User: The target is the chaperone NapD from Coriobacteriia.

Target sequence: MVISSLVVNAVADKASTAAEALAAIPGVEVHGCEEGKIVVTIEAETSVESHDIAATFMDIEGVYGVGLVYFNFEDDPTVNPSRVSGDRSPAE

Starting antibody Fv, numbered sequentially along each chain: VH: QVQLVQSGAEVKKPGASVKVSCKASGYTFTDSAINWVRQAPGQGLEWMGEIYPESGETYYDEKFQGRVTMTRDTSISTAYMELSRLRSDDTAVYYCARLNLYQGYGLDYWGQGTTVTVSS VL: DIQMTQSPSFLSASVGDRVTITCRASQIVYKAVAWYQQKPEKAPKRLIYKASKSDSGVPSRFSGSGSGTEFTLTISSLQPEDFATYYCQQDYNHTSTFGQGTKLEIK

Here is the predicted structure of the unmutated complex.
Amino acid sequence: MVISSLVVNAVADKASTAAEALAAIPGVEVHGCEEGKIVVTIEAETSVESHDIAATFMDIEGVYGVGLVYFNFEDDPTVNPSRVSGDRSPAE
Amino acid sequence: QVQLVQSGAEVKKPGASVKVSCKASGYTFTDSAINWVRQAPGQGLEWMGEIYPESGETYYDEKFQGRVTMTRDTSISTAYMELSRLRSDDTAVYYCARLNLYQGYGLDYWGQGTTVTVSS
Amino acid sequence: DIQMTQSPSFLSASVGDRVTITCRASQIVYKAVAWYQQKPEKAPKRLIYKASKSDSGVPSRFSGSGSGTEFTLTISSLQPEDFATYYCQQDYNHTSTFGQGTKLEIK
């Protein structure tokens, strides 16, 4: 089980619809939307699944940016400890 | 259609500043972000930063932070990039390019480029 | 900063050949990758965006693939007009980086 937090950027007139589309995705929860910045979390079984879900956000109409804020992979059954050194938060 | 028309070539001395304009037409200016990319002679493309015309929000590559300022005037659909404290290695062609916010990711239209030469 | 390592730097091939150019991101960028063609004295032209989507008017011999950290541009049957320099770009989370470029020469 992994949890990640992301900011999804959407154009103003599409932000409400994008937030609804995000909330409809299994494992995705919308925590806020302000000025086109939509804060979400993804709960998934594995890191690969979490990244695959996040990649689908780029196909949502009006979404022009997706930024990973936080990623926890301690409970990912598929993660080899030597492989995790490459994961990085894009937001700072 | 979509056009990005940039201001003309500039010759500057070290220590000066340059301001390049980019006039957009053929689309709603606030539906896109404007990116600035430069290319030194014989070199690759170097991203400098972007501006979101509706909000005026900017993001700069760390290499240019503190020297670059990107602005816009939505009433005339024009973006600007100003680079200060010029050095000879700032000699390059400077491009503006459009990120269509409804399509996302990547730069679909480019200006013709503005040559900036910095020499003493 | 996210590094885009592009290979090869130079590629020489014949008309009709299949060519492959690769880019590796230093961290996950999902599908936030675009590919550009640049001819001498011209602005770059986007060929591919979101890793695999072709722009309007781009010949079908150009295709993109990849997700996460590894991305590929393929030209399935090289034509004389494909002589150019090719760049990948990541545009993840308000930062952007270009690969160093691949100069494609026709034998």
């Amino acid at each position: 089980m992994v949890i990640s937090s992301l900011v999804v950027n959407a154009v103003a007139d599409k932000a409400s619809t994008a937030a609804e589309a995000l909330a409809a995705i299994p494992g995705v929860e919308v925590h806020g939307c302000e000025e086109g910045k939509i804060v979400v979390t993804i709960e998934a079984e594995t890191s690969v699944e979490s990244h695959d879900i996040a990649a689908t956000f780029m196909d949502i109409e009006g979404v022009y940016g997706v930024g990973l804020v936080y990623f926890n992979f301690e409970d990912d059954p598929t993660v080899n400890p030597s492989r995790v050194s490459g994961d990085r938060s894009p937001a700072e | 259609q979509v056009q990005l028309v940039q201001s003309g070539a500039e010759v500057k001395k070290p220590g000066a500043s340059v301001k390049v304009s980019c006039k957009a037409s053929g689309y709603t200016f606030t539906d896109s972000a404007i990116n600035w990319v430069r290319q030194a002679p014989g070199q690759g493309l170097e991203w400098m930063g972007e501006i979101y015309p509706e909000s005026g929000e900017t993001y700069y590559d760390e290499k240019f932070q503190g020297r670059v300022t990107m602005t816009r005037d939505t009433s005339i659909s024009t973006a600007y990039m100003e680079l200060s404290r010029l050095r000879s290695d700032d000699t390059a062609v400077y491009y503006c390019a459009r990120l269509n916010l409804y399509q996302g990711y990547g730069l679909d239209y480019w200006g013709q480029g503005t040559t900036v030469t910095v020499s003493s | 900063d996210i590094q885009m390592t592009q290979s090869p730097s130079f590629l020489s091939a014949s008309v009709g050949d299949r060519v492959t150019i690769t880019c590796r991101a230093s961290q996950i960028v999902y599908k936030a990758v675009a590919w550009y063609q640049q001819k001498p004295e011209k602005a770059p032209k986007r060929l591919i965006y979101k890793a695999s989507k072709s722009d309007s008017g781009v010949p079908s011999r150009f295709s993109g693939s990849g997700s996460g950290t590894e991305f590929t541009l393929t030209i399935s049957s090289l034509q004389p007009e494909d002589f150019a320099t090719y760049y990948c770009q990541q545009d993840y989370n308000h930062t952007s980086t270009f690969g160093q470029g691949t100069k494609l020469e026709i034998k």

Model: All structures and outcomes here are computed predictions, untested by experiment.

User: Does heavy-chain Y102W give better affinity than the starting design has?

Model: No, far poorer predicted affinity. Tyr102 in CDR-H3 rests against the target's Val11, Asp13 and Lys14 and hydrogen-bonds to Asp13. With tryptophan, no reliable binding arrangement emerges. The larger double ring may fit this patch badly.

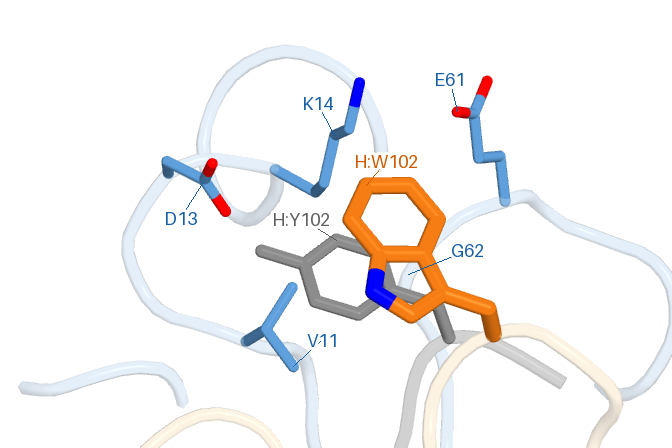
Heavy-chain Y102W overlaid on the earlier pose, with the old side chain gray, the new one orange, and target residues including Val11, Asp13 and Lys14 blue. In every panel, a dashed line is a polar contact in that particular model; some don't hold up in repeat predictions, and the text doesn't count them.

User: What would you expect heavy-chain Y52K to do to binding?

Model: Probably weaken it. Tyr52 in CDR-H2 lies against the target's Tyr64, and the lysine variant cannot be placed with confidence. A flexible, charged chain is plausibly a poor replacement for a ring meeting another ring.

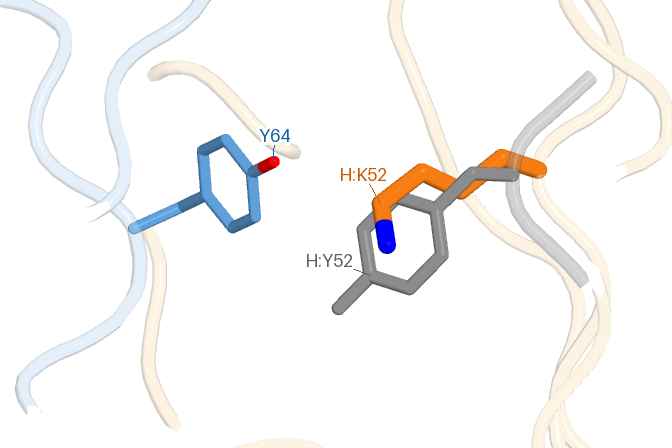
Heavy-chain Y52K beside the target's Tyr64.

User: Is heavy-chain Y105I likely to make the binder stickier?

Model: No, likely far less sticky. Tyr105 in CDR-H3 contacts the target's Met58 and Tyr64, while isoleucine leaves the complex uncertain. Hydrophobicity alone seems insufficient here, perhaps because a short, branched chain lacks the ring's reach and flat face.

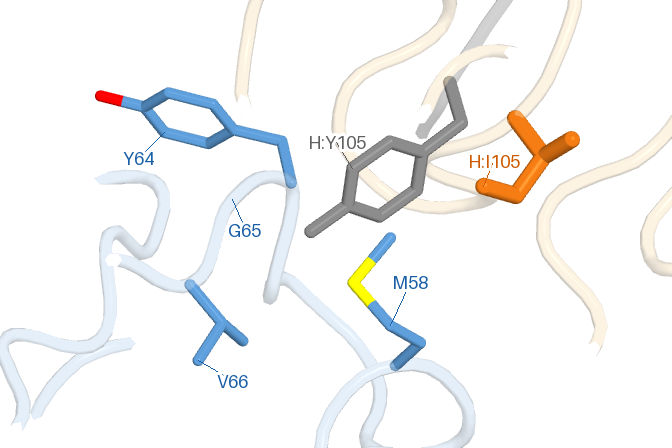
Heavy-chain Y105I near the target's Met58 and Tyr64.

User: Does heavy-chain Y105H improve affinity over the best design so far?

Model: No, predicted affinity is poorer. Histidine keeps a ring where tyrosine meets the target's Met58 and Tyr64, but gives no dependable pose. Its smaller, more polar ring may suit those neighbours less well.

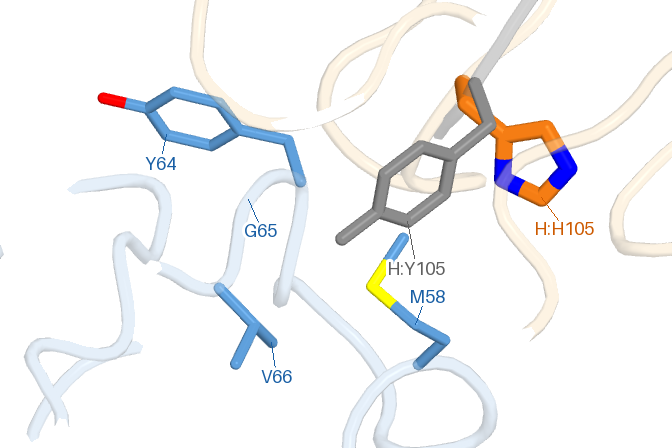
Heavy-chain Y105H with the target's Met58, Tyr64 and Gly65.

User: How would heavy-chain Y105R affect binding strength?

Model: It would probably weaken it. Arginine has length and a flat end, but would bring a charge to tyrosine's largely nonpolar contact with the target's Met58 and Tyr64. That explanation is an inference, since the variant's placement is unresolved.

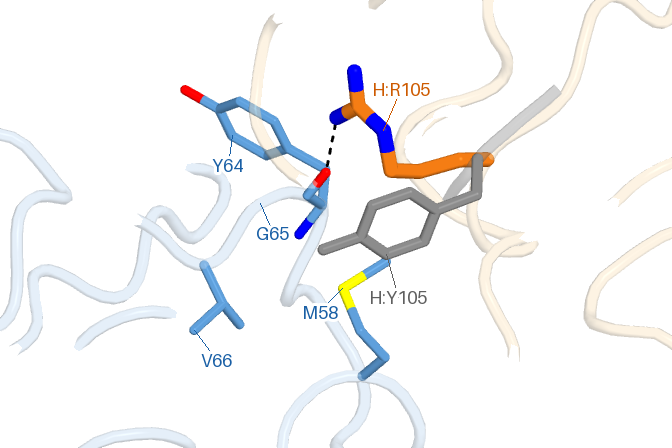
Heavy-chain Y105R near the target's Met58 and Tyr64.

User: Is heavy-chain Y105F likely to make it stickier?

Model: Yes, likely far stickier. Phenylalanine keeps the contacts with the target's Met58 and Tyr64 and adds Gly65. Only the hydroxyl is removed, which suggests that this site welcomes the ring but accommodates a polar tip poorly. The gain comes despite the loss of a salt bridge between heavy-chain Glu57 and the target's Lys37. This substitution is carried forward.

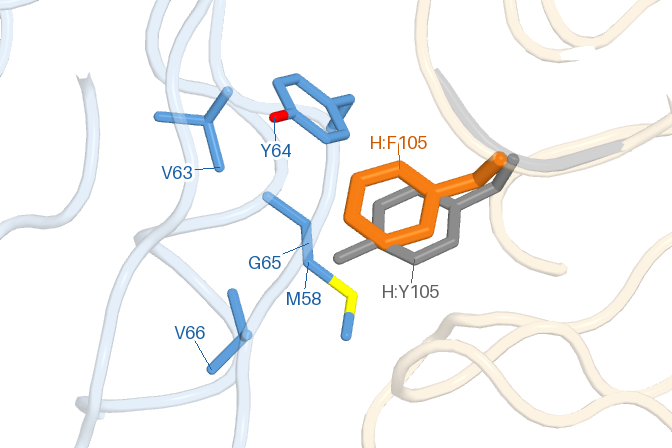
Heavy-chain Y105F among the target's Met58, Val63, Tyr64, Gly65 and Val66.

User: Does light-chain I28S give better affinity than the best design so far?

Model: No, far poorer computed affinity. Ile28 in CDR-L1 leans on His51 in a target helix, whereas serine only grazes it. The small polar side chain probably leaves uncovered a surface that isoleucine buries.

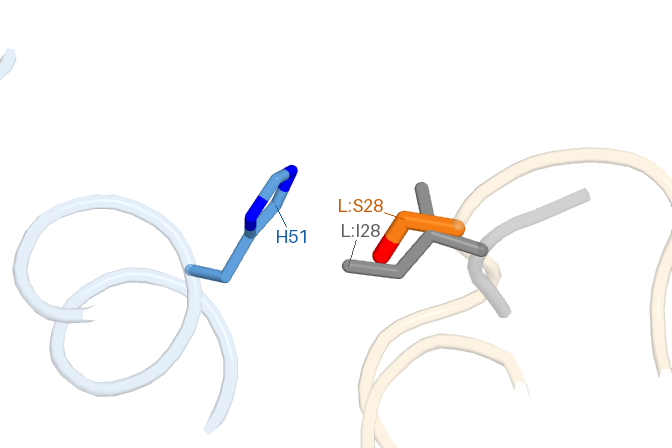
Light-chain I28S beside the target's His51.

User: What should heavy-chain G104I do to binding, if anything?

Model: Probably weaken it greatly. Gly104 in CDR-H3 just brushes the target's Val63 and Tyr64, and isoleucine yields no trustworthy complex. There may be no room for a bulky side chain, or the loop may need glycine's backbone flexibility.

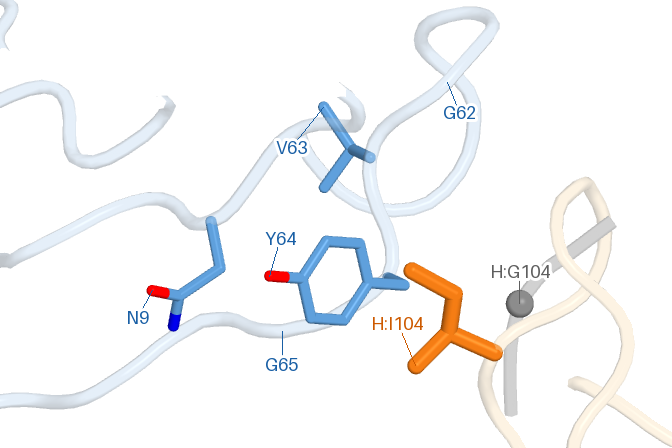
Heavy-chain G104I overlaid on the earlier pose, near the target's Val63 and Tyr64.

User: Is light-chain A32F likely to tighten the binder's hold?

Model: No, it likely loosens it greatly. Ala32 in CDR-L1 touches the target's Met58, and the phenylalanine variant has no clear docking position. Where a methyl group already reaches the target, a ring may crowd it.

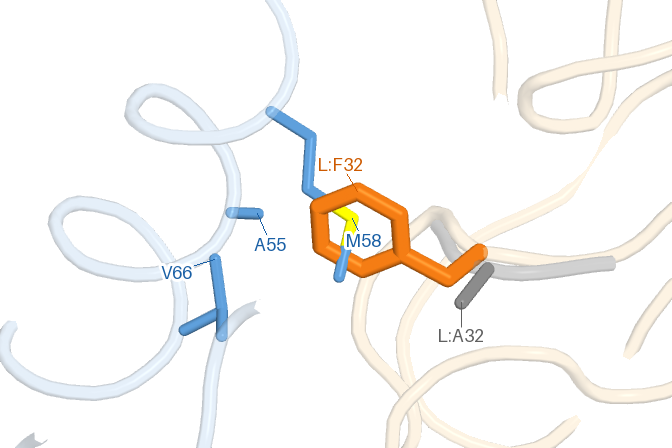
Light-chain A32F overlaid on the earlier pose, near the target's Ala55, Met58 and Val66.

User: Does heavy-chain G104W improve affinity?

Model: No, modelled affinity is far poorer. Glycine's faint contact with the target's Val63 and Tyr64 gives way to an uncertain pose. Branched and aromatic replacements both fare badly, suggesting that sparse contact here does not mean usable space.

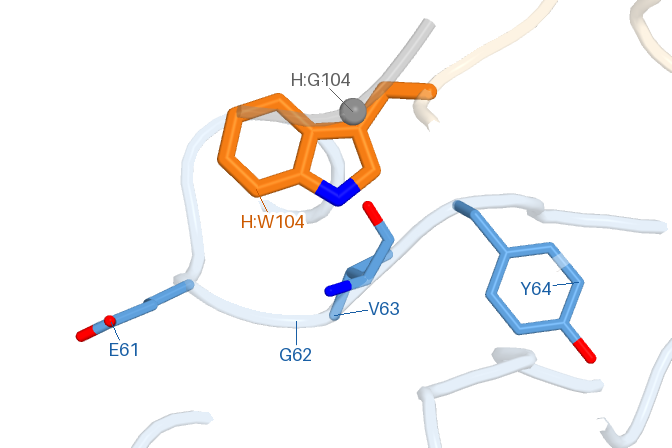
Heavy-chain G104W near the target's Glu61, Gly62, Val63 and Tyr64.

User: What would you expect from heavy-chain L101T?

Model: Probably much weaker binding. Leu101 in CDR-H3 nestles against the target's Val11 and Tyr64, while threonine produces no convincing arrangement. Being shorter and more polar, it may fail to span those two hydrophobic side chains.

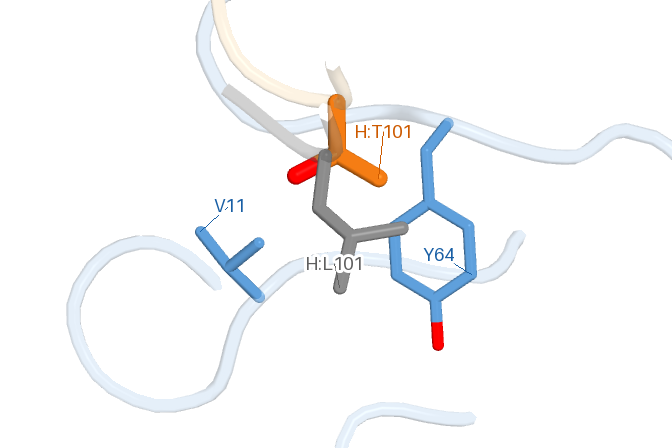
Heavy-chain L101T overlaid on the earlier pose, beside the target's Val11 and Tyr64.

User: Is light-chain K31Y likely to make the binder stickier?

Model: No, likely far less sticky. Lys31 in CDR-L1 contacts the target's Ala55 and forms a salt bridge with its Asp59. The tyrosine variant cannot be positioned reliably. Losing the charge pair is a plausible cause, though the ring's bulk could also matter.

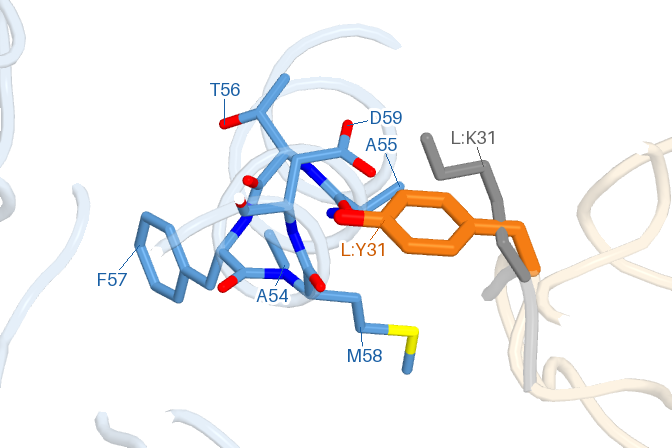
Light-chain K31Y overlaid on the earlier pose, near the target's Ala55, Met58 and Asp59.

User: Does light-chain Y30L give better affinity than the best design so far?

Model: Yes, better predicted affinity. Tyr30 in CDR-L1 lies along the target's helical His51, Ala54, Ala55 and Met58. Leucine keeps the first three and, in this step, trades Met58 for Val66 on a strand. A compact nonpolar chain may fit better between helix and strand. Elsewhere, light-chain Lys50 gains packing against the target's Met58, and heavy-chain Glu57 regains its salt bridge to the target's Lys37. The substitution is kept.

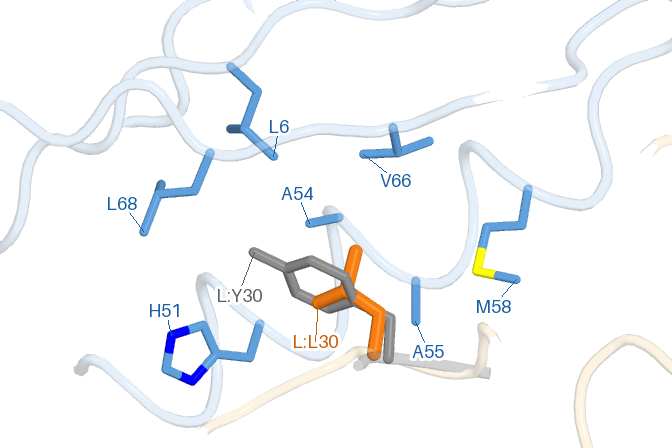
Light-chain Y30L among the target's His51, Ala54, Ala55, Met58 and Val66.

User: What would light-chain Y92L do to binding strength?

Model: Probably strengthen it. Tyr92 in CDR-L3 contacts the target's Val66 and Leu68. Leucine retains both and adds a backbone-to-backbone hydrogen bond with Val66, so the smaller side chain may let the loop settle against the strand.

Light-chain Asn93 also gains a hydrogen bond to the target's Asn9 and contact with its Val66, while heavy-chain Tyr102 gains a backbone hydrogen bond with the target's Gly62. The heavy-chain Glu57 salt bridge disappears again. This becomes the best design so far.

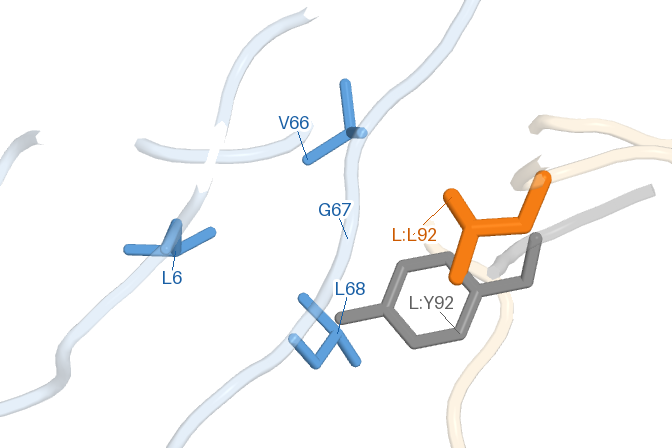
Light-chain Y92L beside the target's Val66, Gly67 and Leu68.

User: Is heavy-chain Y102L likely to make it stickier?

Model: No, likely about unchanged. Leucine gives up tyrosine's contacts with the target's Val11 and Asp13, including the side-chain hydrogen bond, but keeps Lys14 and the backbone bond with Gly62. The lost contacts appear to add little in this design. Tyrosine stays.

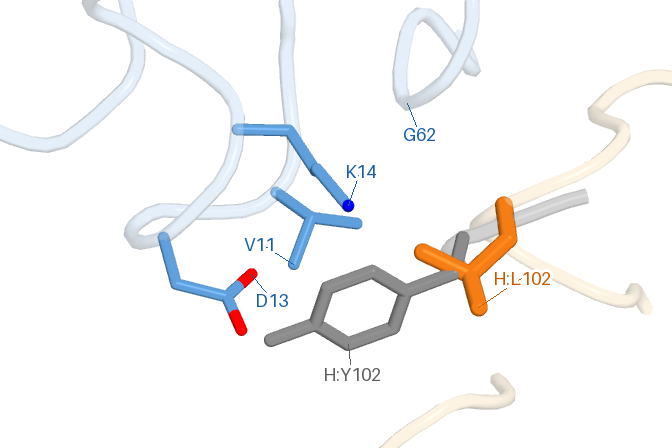
Heavy-chain Y102L near the target's Val11, Asp13, Lys14 and Gly62.

User: Does light-chain A32F improve affinity now that light-chain Leu30 and Leu92 are present?

Model: No, predicted affinity is again far poorer. The ring meets the target's Ala54 and Val66 in place of alanine's partner, Met58, and the binder shifts. Heavy-chain Leu101 and Tyr102 both lose the target's Val11, and Tyr102 loses its bond to Asp13. New contacts with the target's Glu61, Phe71 and His51 apparently do not compensate. Extra bulk on one chain seems to disturb the other chain's grip, and alanine stays.

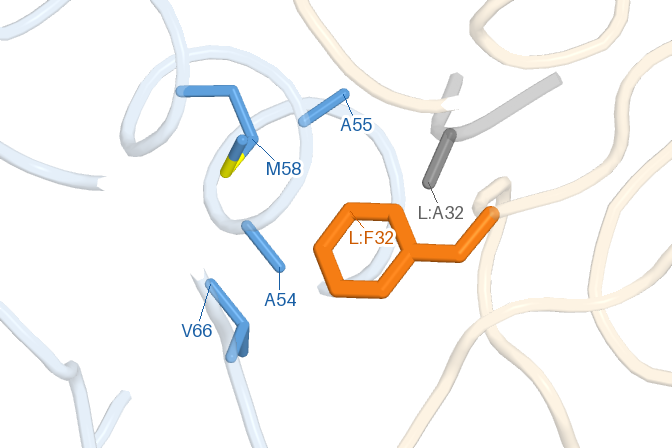
Light-chain A32F among the target's Ala54, Ala55, Met58 and Val66.

User: What would you expect heavy-chain Y102F to do to binding?

Model: Probably nothing appreciable. Phenylalanine loses the target's Asp13 but keeps Val11, Lys14 and the backbone bond with Gly62. As with leucine, this suggests that the hydroxyl's hydrogen bond is dispensable, perhaps because water can replace it. The substitution is not carried forward.

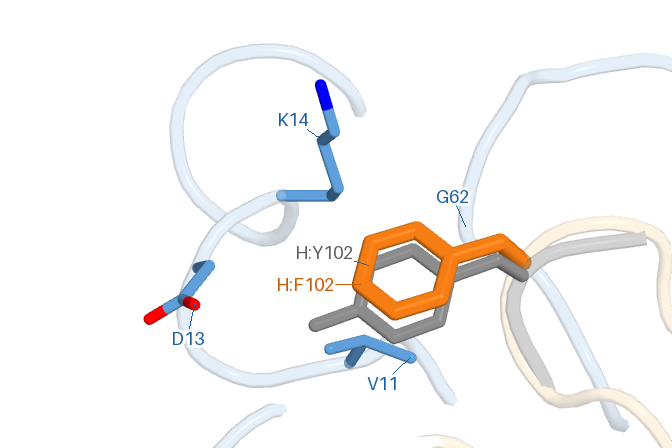
Heavy-chain Y102F near the target's Val11, Asp13, Lys14 and Gly62.

User: Is heavy-chain F105K likely to make the binder stickier?

Model: No, likely less sticky. Phe105 now contacts the target's Met58, Val63, Tyr64 and Gly65. Lysine keeps only Tyr64, adding a hydrogen bond to its backbone, while heavy-chain Tyr102 loses its bond with the target's Gly62. The new polar contact seems a poor trade for the ring's broad packing.

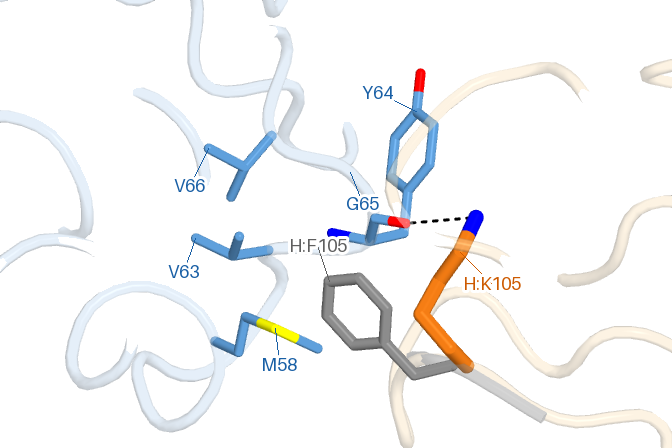
Heavy-chain F105K among the target's Met58, Val63, Tyr64 and Gly65.

User: Which design is best overall?

Model: The one combining heavy-chain Y105F with light-chain Y30L+Y92L, which is predicted to bind far better than the start and has a confidently modelled interface.

Its sequence: VH: QVQLVQSGAEVKKPGASVKVSCKASGYTFTDSAINWVRQAPGQGLEWMGEIYPESGETYYDEKFQGRVTMTRDTSISTAYMELSRLRSDDTAVYYCARLNLYQGFGLDYWGQGTTVTVSS VL: DIQMTQSPSFLSASVGDRVTITCRASQIVLKAVAWYQQKPEKAPKRLIYKASKSDSGVPSRFSGSGSGTEFTLTISSLQPEDFATYYCQQDLNHTSTFGQGTKLEIK

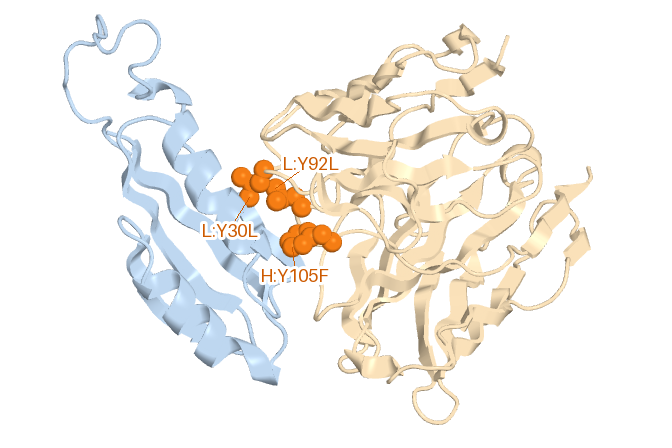
The whole final complex, with the target pale blue, the binder pale orange, and the side chains changed by heavy-chain Y105F and light-chain Y30L+Y92L as orange spheres.

User: What does this target want from a binder?

Model: The predictions favor closely fitted nonpolar side chains around the target's Met58 and its strand from Tyr64 to Leu68. On the heavy chain, that means phenylalanine at 105, leucine at 101 and tyrosine at 52, all meeting the target's Tyr64, with glycine kept at 104. Position 102 is more tolerant: tyrosine, phenylalanine and leucine do about equally well, and all keep the backbone bond to the target's Gly62.

On the light chain, they favor Ile28 and Leu30 against the target's helix, a small Ala32 beside its Met58, and a positive Lys31 opposite its Asp59. Leu92 and Asn93 add packing and hydrogen bonds along the target's strands, though no step varies Asn93.

They disfavor bulk at heavy-chain 104 or light-chain 32, tryptophan at heavy-chain 102, and small polar residues at heavy-chain 101 or light-chain 28. They also weigh against lysine at heavy-chain 52, tyrosine at light-chain 31, and any of the charged, polar or branched alternatives tried in place of the plain ring at heavy-chain 105.